The target was a putative sterol carrier protein from Desulfitobacterium, or possibly one domain of it: MNSPKALMDDFIKKTEEKAELTSSINGVYQYDFSASDHGVWSVTFENGKAVYKEGEVQDPVVTIKAKFDTFVDFYQGKLNAMSAVMTGKIKIKGNMSAAMKMQQFL

The starting binder was a 124-residue nanobody: QVQLVESGGGLVQAGGSLRLSCAASGFTVSSYNMAWFRRAPGKEREFVAAILKKGGKKYYTDSVKGRFTISRDHAKNTVSLQMNSLRPEDTAVYYCARINLDLYMGEDDKNYYWGQGTRVTVSA

In silico complex, binder last:
């Protein structure tokens, strides 16, 4: 994966594969890759479906901030989530439990 | 003024156990996210274990799962790390930390308060 769009396409596919998990989630999850010039993205979970868009959102359930390549390492299982958070490589603002639940898709 | 003082380090043979303690002053440990980190000689500081303020959920780095247990004691205002089945690779200076996980964009340098550390040496 070499772009946020490609990562988001893959993630939406994972949410479709895990329909029960997807249905248990509601709200907007913001992914801020701006520190590496990869934009700000969001995933909206509603009515058992997930869709993504580029652009900042107001009042997301949680914002996950990281350099894009760092987030790709985490997404591919190369980086322990809590270790990344505790060392500041991935920063989380808002509902921490909601953020950690996203790992269940990976 | 936030202060964290670690104790309980020492020399132990492989397979042995140690219990580290972190005494906190200036705040209540149960109101904050608390963690243990370690630094082996010549290496960067690495995450070991955390206990979150809400619900007391515990997290561990992969290499210590099943061997180490983080806990806190409200009455003593301490955080502890029980380390069992110790291995030579667990040799490090261990640091207690208070961690702010509610990040605001651009404010990441002030998220940690550190103790002075306690040395653990595990001999073969």

Residues are numbered sequentially along each chain, not by an antibody scheme. All structures and binding effects here were computed rather than measured, and may be mistaken.

The site was a largely helical, methionine-rich patch. The binder's framework residues F37 and F47 and its CDR3 residues I99 and L101 gathered around target M86, whose backbone formed a hydrogen bond with Y112 of CDR3. Binder Y59, in CDR2, lay against target M82 and M100, and framework D62 hydrogen-bonded to target N80.

The first candidate combined M105N and Y112L in CDR3, and in this model it appeared to bind worse than the starting design. Binder M105 had no steady contact, but leucine could not reproduce the tyrosine's hydrogen bond to target M86. That was only a possible cause, since the candidate could not be placed reliably on the target.

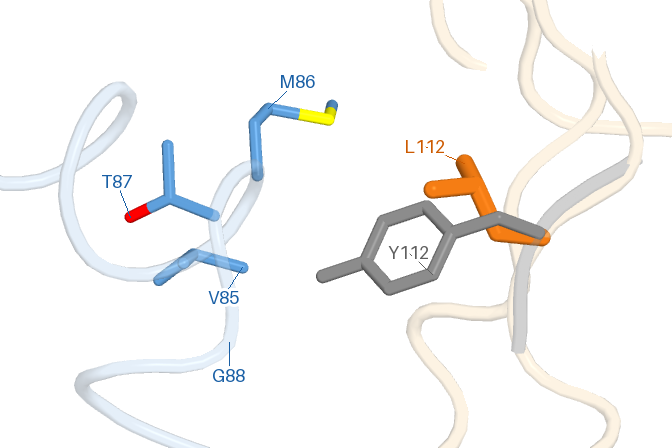
Y112L is overlaid on the earlier pose, with the old side chain gray, the new one orange, and target V85, M86, T87 and G88 blue. Throughout, dashed lines are the polar contacts of just the one model drawn; the text counts only contacts that most of the models share.

For N33M in CDR1 with L103D in CDR3, the predicted verdict was favorable. N33 had made no steady contact, whereas methionine settled against target M82 and M86, plausibly suiting their nonpolar side chains. Position 103 only grazed target I92 before and after. Elsewhere, binder Y104 gained target K65 and Y112 lost its hydrogen bond. Neither swap could be credited alone, and both entered the current lead.

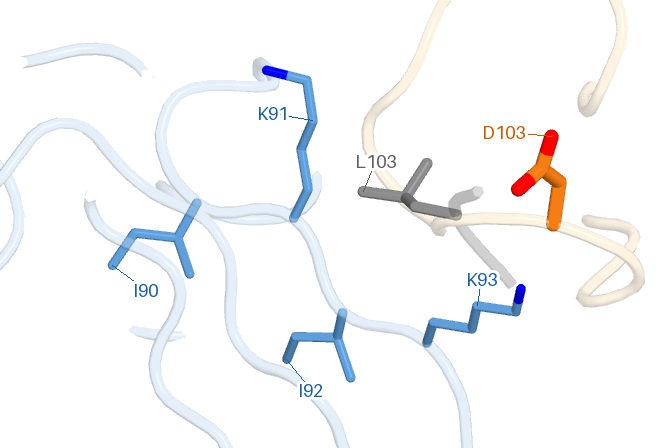
L103D is shown beside target I90, K91, I92 and K93.

The M33W and A35V candidate, altered in CDR1, was one to drop, with weaker binding predicted. Tryptophan kept target M82 and M86 and added M96, while valine pressed more fully on M86. Binder Y112 regained its hydrogen bond, but D62 stopped packing against target N80. Extra nonpolar contact did not guarantee a better design.

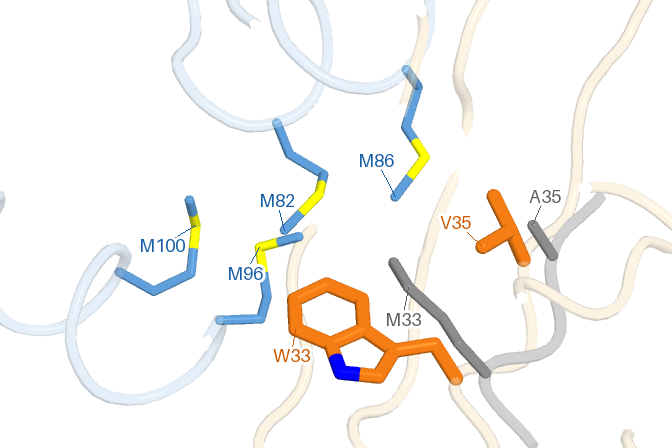
M33W and A35V are shown with target M82, M86, M96 and M100.

Relative to the current lead, E107N with Y112V in CDR3 was expected to bind worse. Binder E107 had rested against the oppositely charged target K91, and Y112 had brushed target V85 and M86. Losing charge or aromatic bulk may have mattered, but no dependable pose emerged to show how.

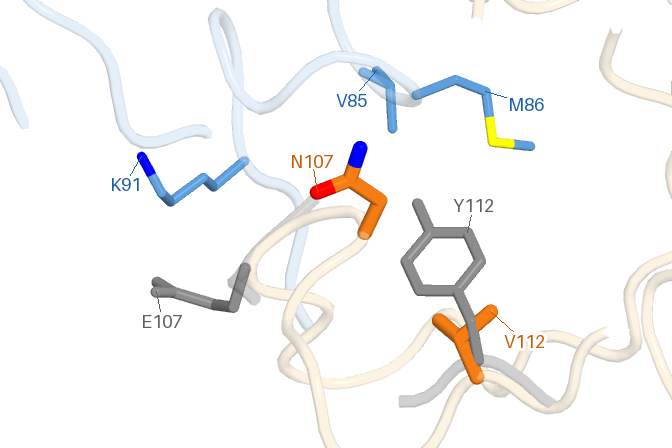
E107N and Y112V are overlaid on the earlier pose near target V85, M86 and K91.

In the model, Y59W in CDR2 with Y104V in CDR3 left the binder far worse at binding. Y59 had covered target M82 and M100, and Y104 had spread across target T63, K65, K91, I92 and K93. One engaged side chain grew while the other shrank, and the resulting pose was too uncertain to interpret.

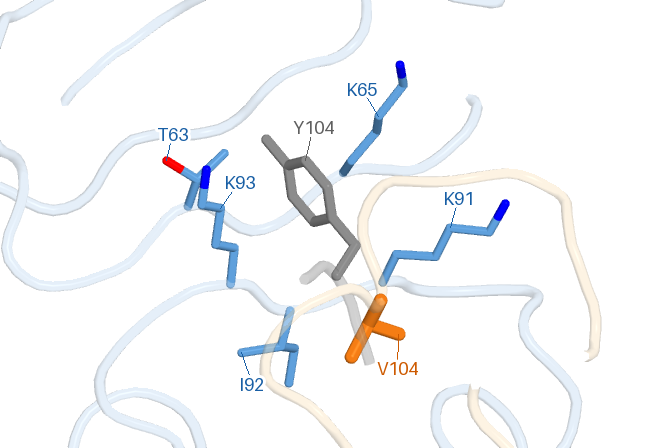
Y104V is shown with target T63, K65, K91, I92 and K93.

For M105V and E107K in CDR3, the computed verdict was favorable, and the pair joined the current lead. Binder M105 had by now come to touch target V85, M86 and M96, with a backbone hydrogen bond to I92. Valine kept all but the M86 contact, while the new lysine gave up target K91. These losses did not explain the gain.

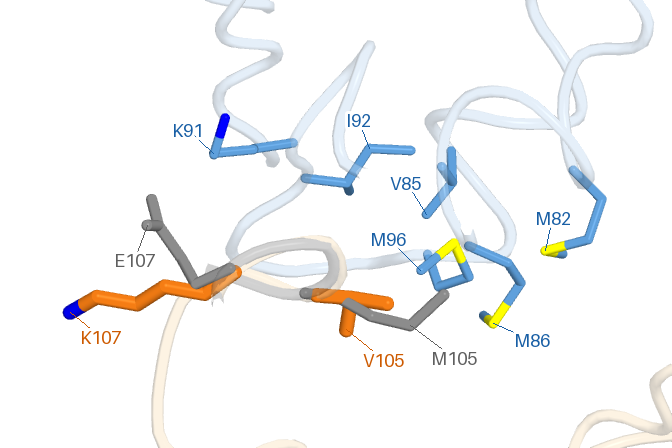
M105V and E107K are shown with target M82, V85, M86, K91, I92 and M96.

The candidate with L52W in CDR2 and G106L in CDR3 was a discard, predicted to bind far worse. Tryptophan kept target M96 and added a hydrogen bond to S97. The new leucine reached target V85 and M96, but binder V105 lost those same partners, and Y104 lost target K65. The added bulk may have displaced existing contacts.

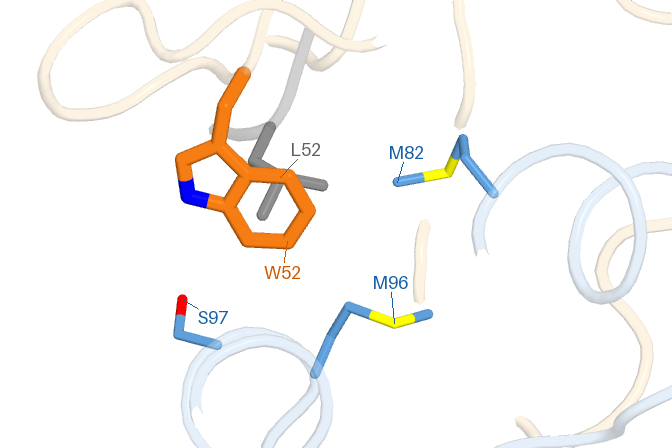
L52W is shown with target M82, M96 and S97.

Against the current lead, Y59F with Y104S was expected to bind far worse. Phenylalanine preserved the packing against target M82 and M100, but serine retained none of Y104's contacts. Binder V105 also lost target V85 and its backbone bond to I92, and D62 lost its packing with target N80, although L101 gained target M96. A loosened CDR3 was a plausible cause, but the missing hydroxyl at 59 could not be excluded.

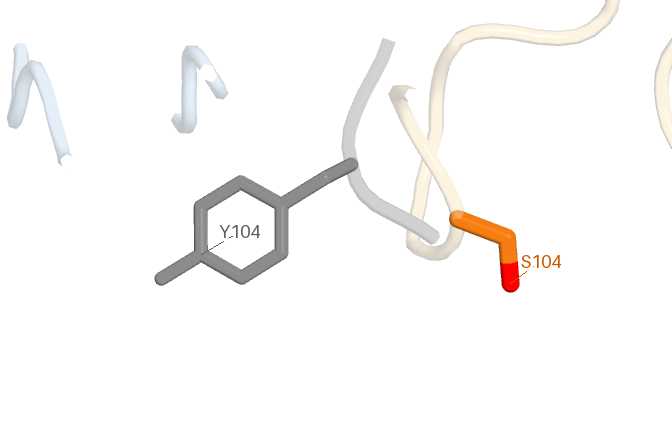
Y104S is shown with the old binder laid onto the new pose and no target residue near enough to draw.

Modelled alone, Y59I appeared to leave the binder far worse at binding, and it gave no trustworthy pose. This single swap isolated position 59. Isoleucine is nonpolar, but it is short and branches near the backbone, so it probably could not cover target M82 and M100 as the flat ring had.

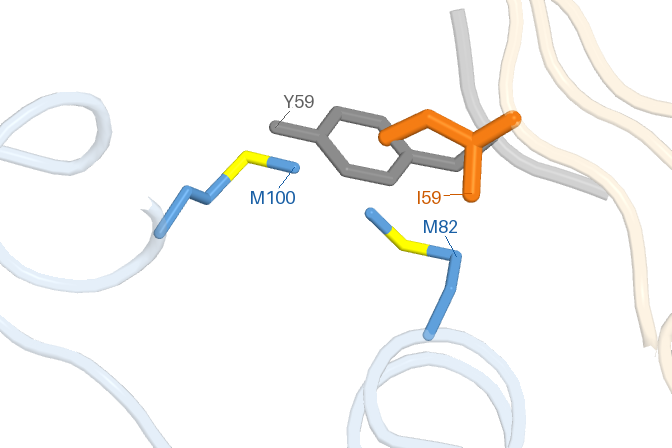
Y59I is shown with target M82 and M100.

For D102G and Y104D in CDR3, the predicted verdict was favorable, and this became the current lead. The pose shifted: position 104 lost its broad contacts, and binder V105 let go of target V85, I92 and M96. In exchange, binder L101 engaged target M86 and M96, and D103 made a backbone-to-backbone hydrogen bond with target G94. The glycine only skimmed target I92 and G94, but its flexibility may have let the loop resettle. In this arrangement, Y104 was dispensable.

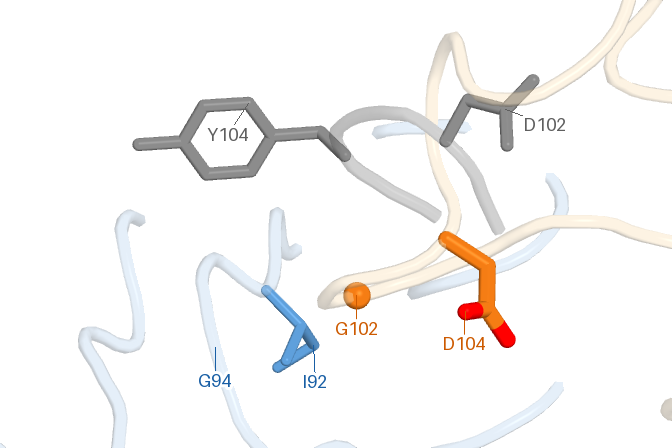
Y104D and D102G are shown with target I92 and G94, the old binder laid onto the new pose.

The candidate with G56N in CDR2 and D103F was set aside, with far weaker binding predicted. Position 56 had no steady contact either way. Phenylalanine found the target surface that Y104 had once covered, but the bond to target G94 vanished and binder L101 lost target M86. The ring may have drawn the loop away from more useful partners.

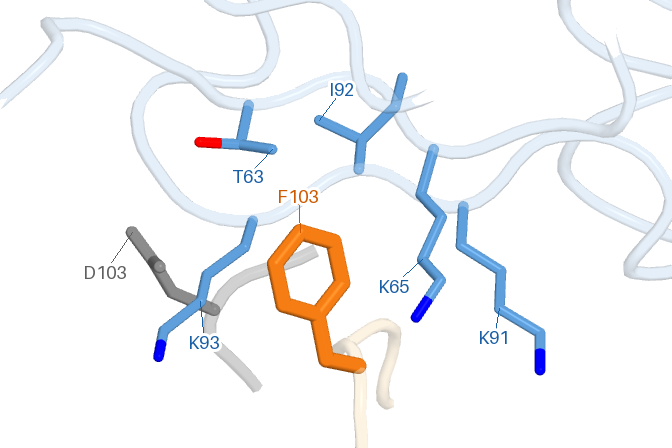
D103F is shown with target T63, K65, K91, I92 and K93, the old binder laid onto the new pose.

Compared with the current lead, L52I was expected to bind far worse. In the shifted pose, this CDR2 leucine had leaned on target S97, and its isomer yielded no reliable placement. Since only the branching changed, the position seemed sensitive to shape.

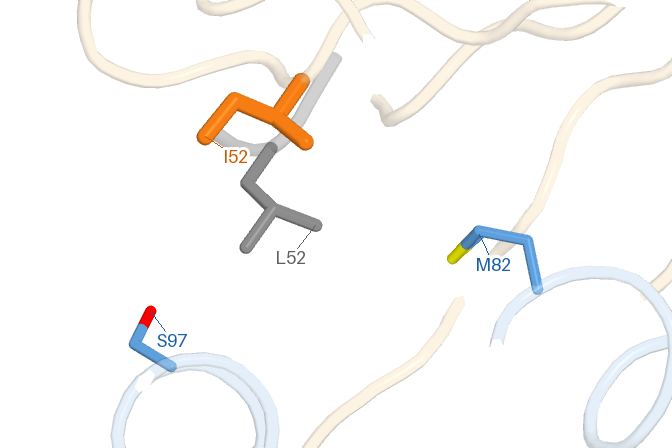
L52I is shown with target M82 and S97.

In this model, M33F with Y112I appeared to weaken binding greatly. Binder M33 had nestled against target M82 and M86, while Y112 had only grazed M86. A rigid ring may have fitted less easily than flexible methionine, but paired swaps and an unresolved pose left the cause open.

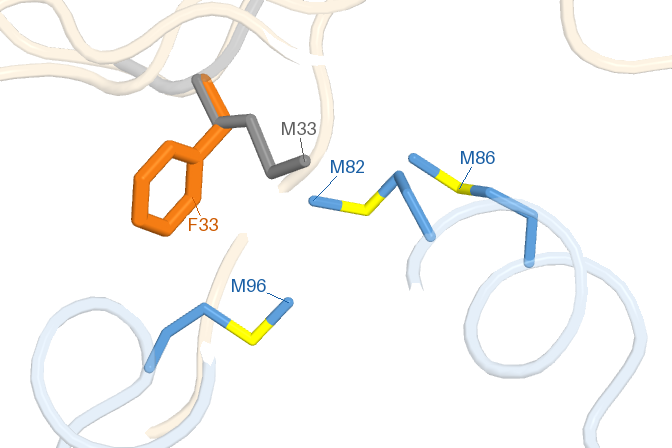
M33F is overlaid on the earlier pose beside target M82, M86 and M96.

For L101V with D103S, the computed verdict was strongly unfavorable, and no pose was convincing. Valine shortened a side chain that had reached target M86 and M96. Serine could in principle have kept the backbone bond to target G94, but only if the loop held its shape.

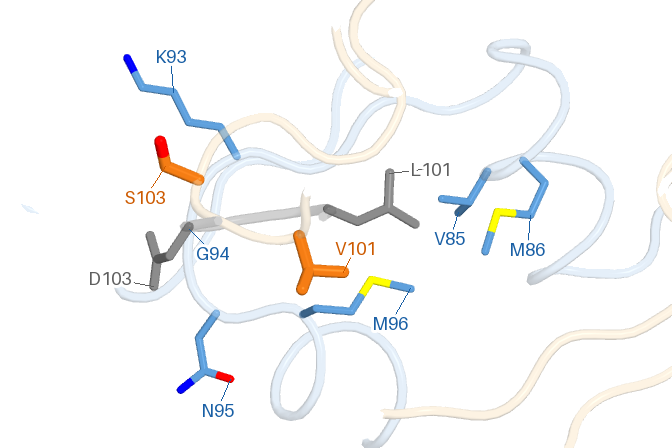
L101V and D103S are shown with target V85, M86 and K93 through M96.

The M33D and Y112I candidate was dropped, as it was predicted to bind far worse. It had no settled pose, though burying a charge against target M82 and M86 would probably be costly. Because Y112I had also accompanied M33F, it could have contributed to both results.

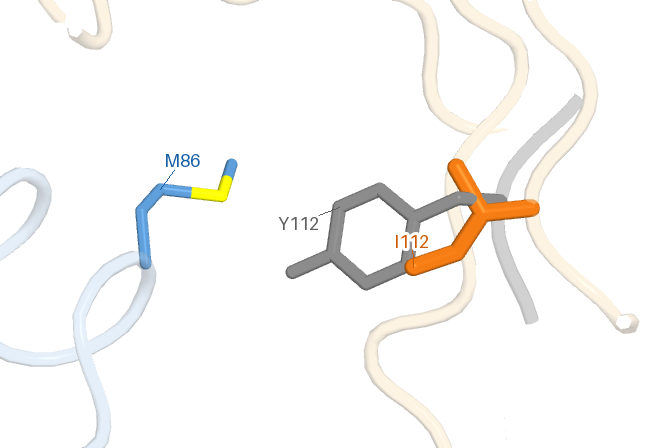
Y112I is overlaid on the earlier pose near target M86.

Relative to the current lead, K57H in CDR2 was expected to bind better, and it was carried forward. Lysine had lightly touched target Q104, and histidine made no steady contact. The gain belonged to this swap alone, but the contacts did not account for it.

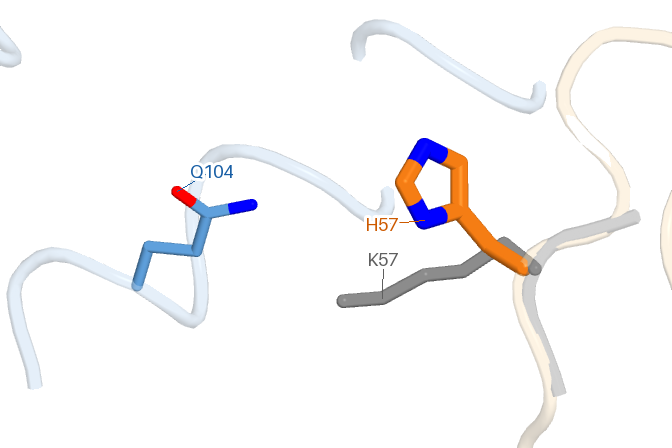
K57H is shown near target Q104.

As modelled, G102T with D103N left the binder far worse at binding. Threonine lost glycine's light contacts, asparagine merely brushed target I92 instead of bonding to G94, and binder L101 lost target M86. This suggested that even a backbone hydrogen bond depended on the residues shaping the loop.

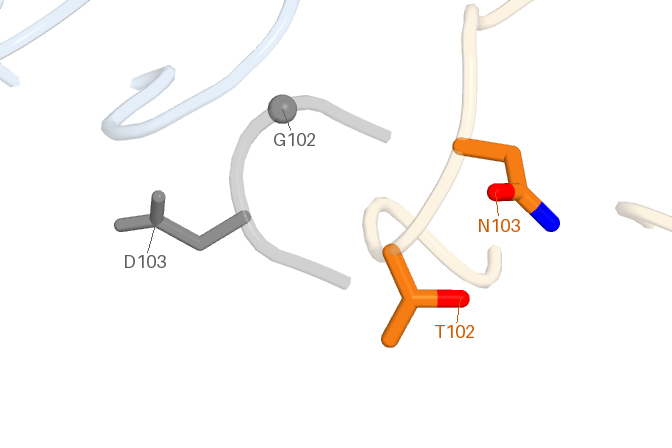
D103N and G102T are shown with the old binder laid onto the new pose and no target residue within drawing range.

For L101W with D103Y, the predicted verdict was strongly unfavorable. The pose moved, and tryptophan kept target M96 but lost M86. Tyrosine traded the bond to target G94 for contact with K93, and binder D62 lost its packing against target N80. Together, the rings may have been too bulky for the earlier arrangement.

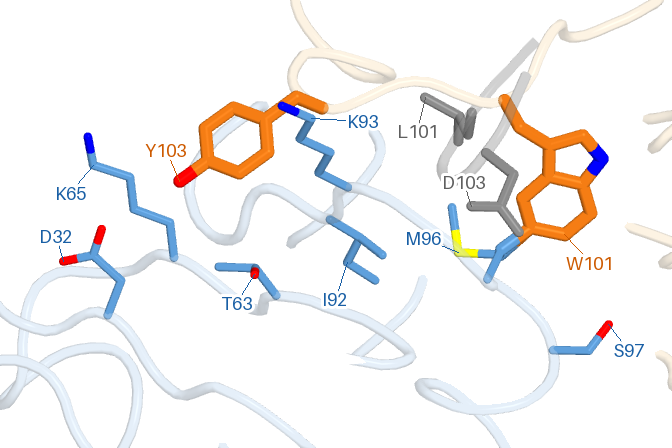
D103Y and L101W are shown with target residues including I92, K93, M96 and S97, the old binder laid onto the new pose.

The best design carried N33M, K57H, D102G, L103D, Y104D, M105V and E107K. Its interface was modelled with confidence, and it was predicted to bind far better than the start.

Its sequence was: QVQLVESGGGLVQAGGSLRLSCAASGFTVSSYMMAWFRRAPGKEREFVAAILKKGGHKYYTDSVKGRFTISRDHAKNTVSLQMNSLRPEDTAVYYCARINLGDDVGKDDKNYYWGQGTRVTVSA

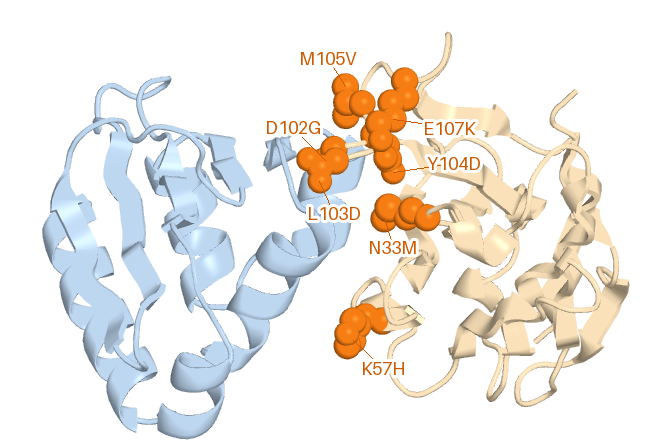
The final complex is shown with the target pale blue, the binder pale orange, and side chains that differ from the start as orange spheres.

The predictions favored a closely fitted nonpolar surface over the target's methionines. Binder M33, F37, F47, I99 and L101 surrounded target M86, binder L52 and L101 met target M96, and Y59 covered target M82 and M100. The preferred side chains were flexible methionine at 33, leucine at 52 and 101, and tyrosine at 59, although among these only 52 and 59 were tested by single swaps. Hydrogen bonds completed the interface, from binder D62 and the Y60 backbone to target N80, from binder T61 to target S83, and between the backbones of binder D103 and target G94. That last bond appeared with glycine at 102 and aspartate at both 103 and 104.

The predictions disfavored isoleucine at binder positions 52 and 59. They also went against every candidate that put an aromatic ring at 33, 52, 101 or 103, placed a charge at 33, or replaced Y112, though those swaps always came in pairs. Preserving the fit around target M82, M86 and M96 appeared to matter more than adding contact with larger side chains.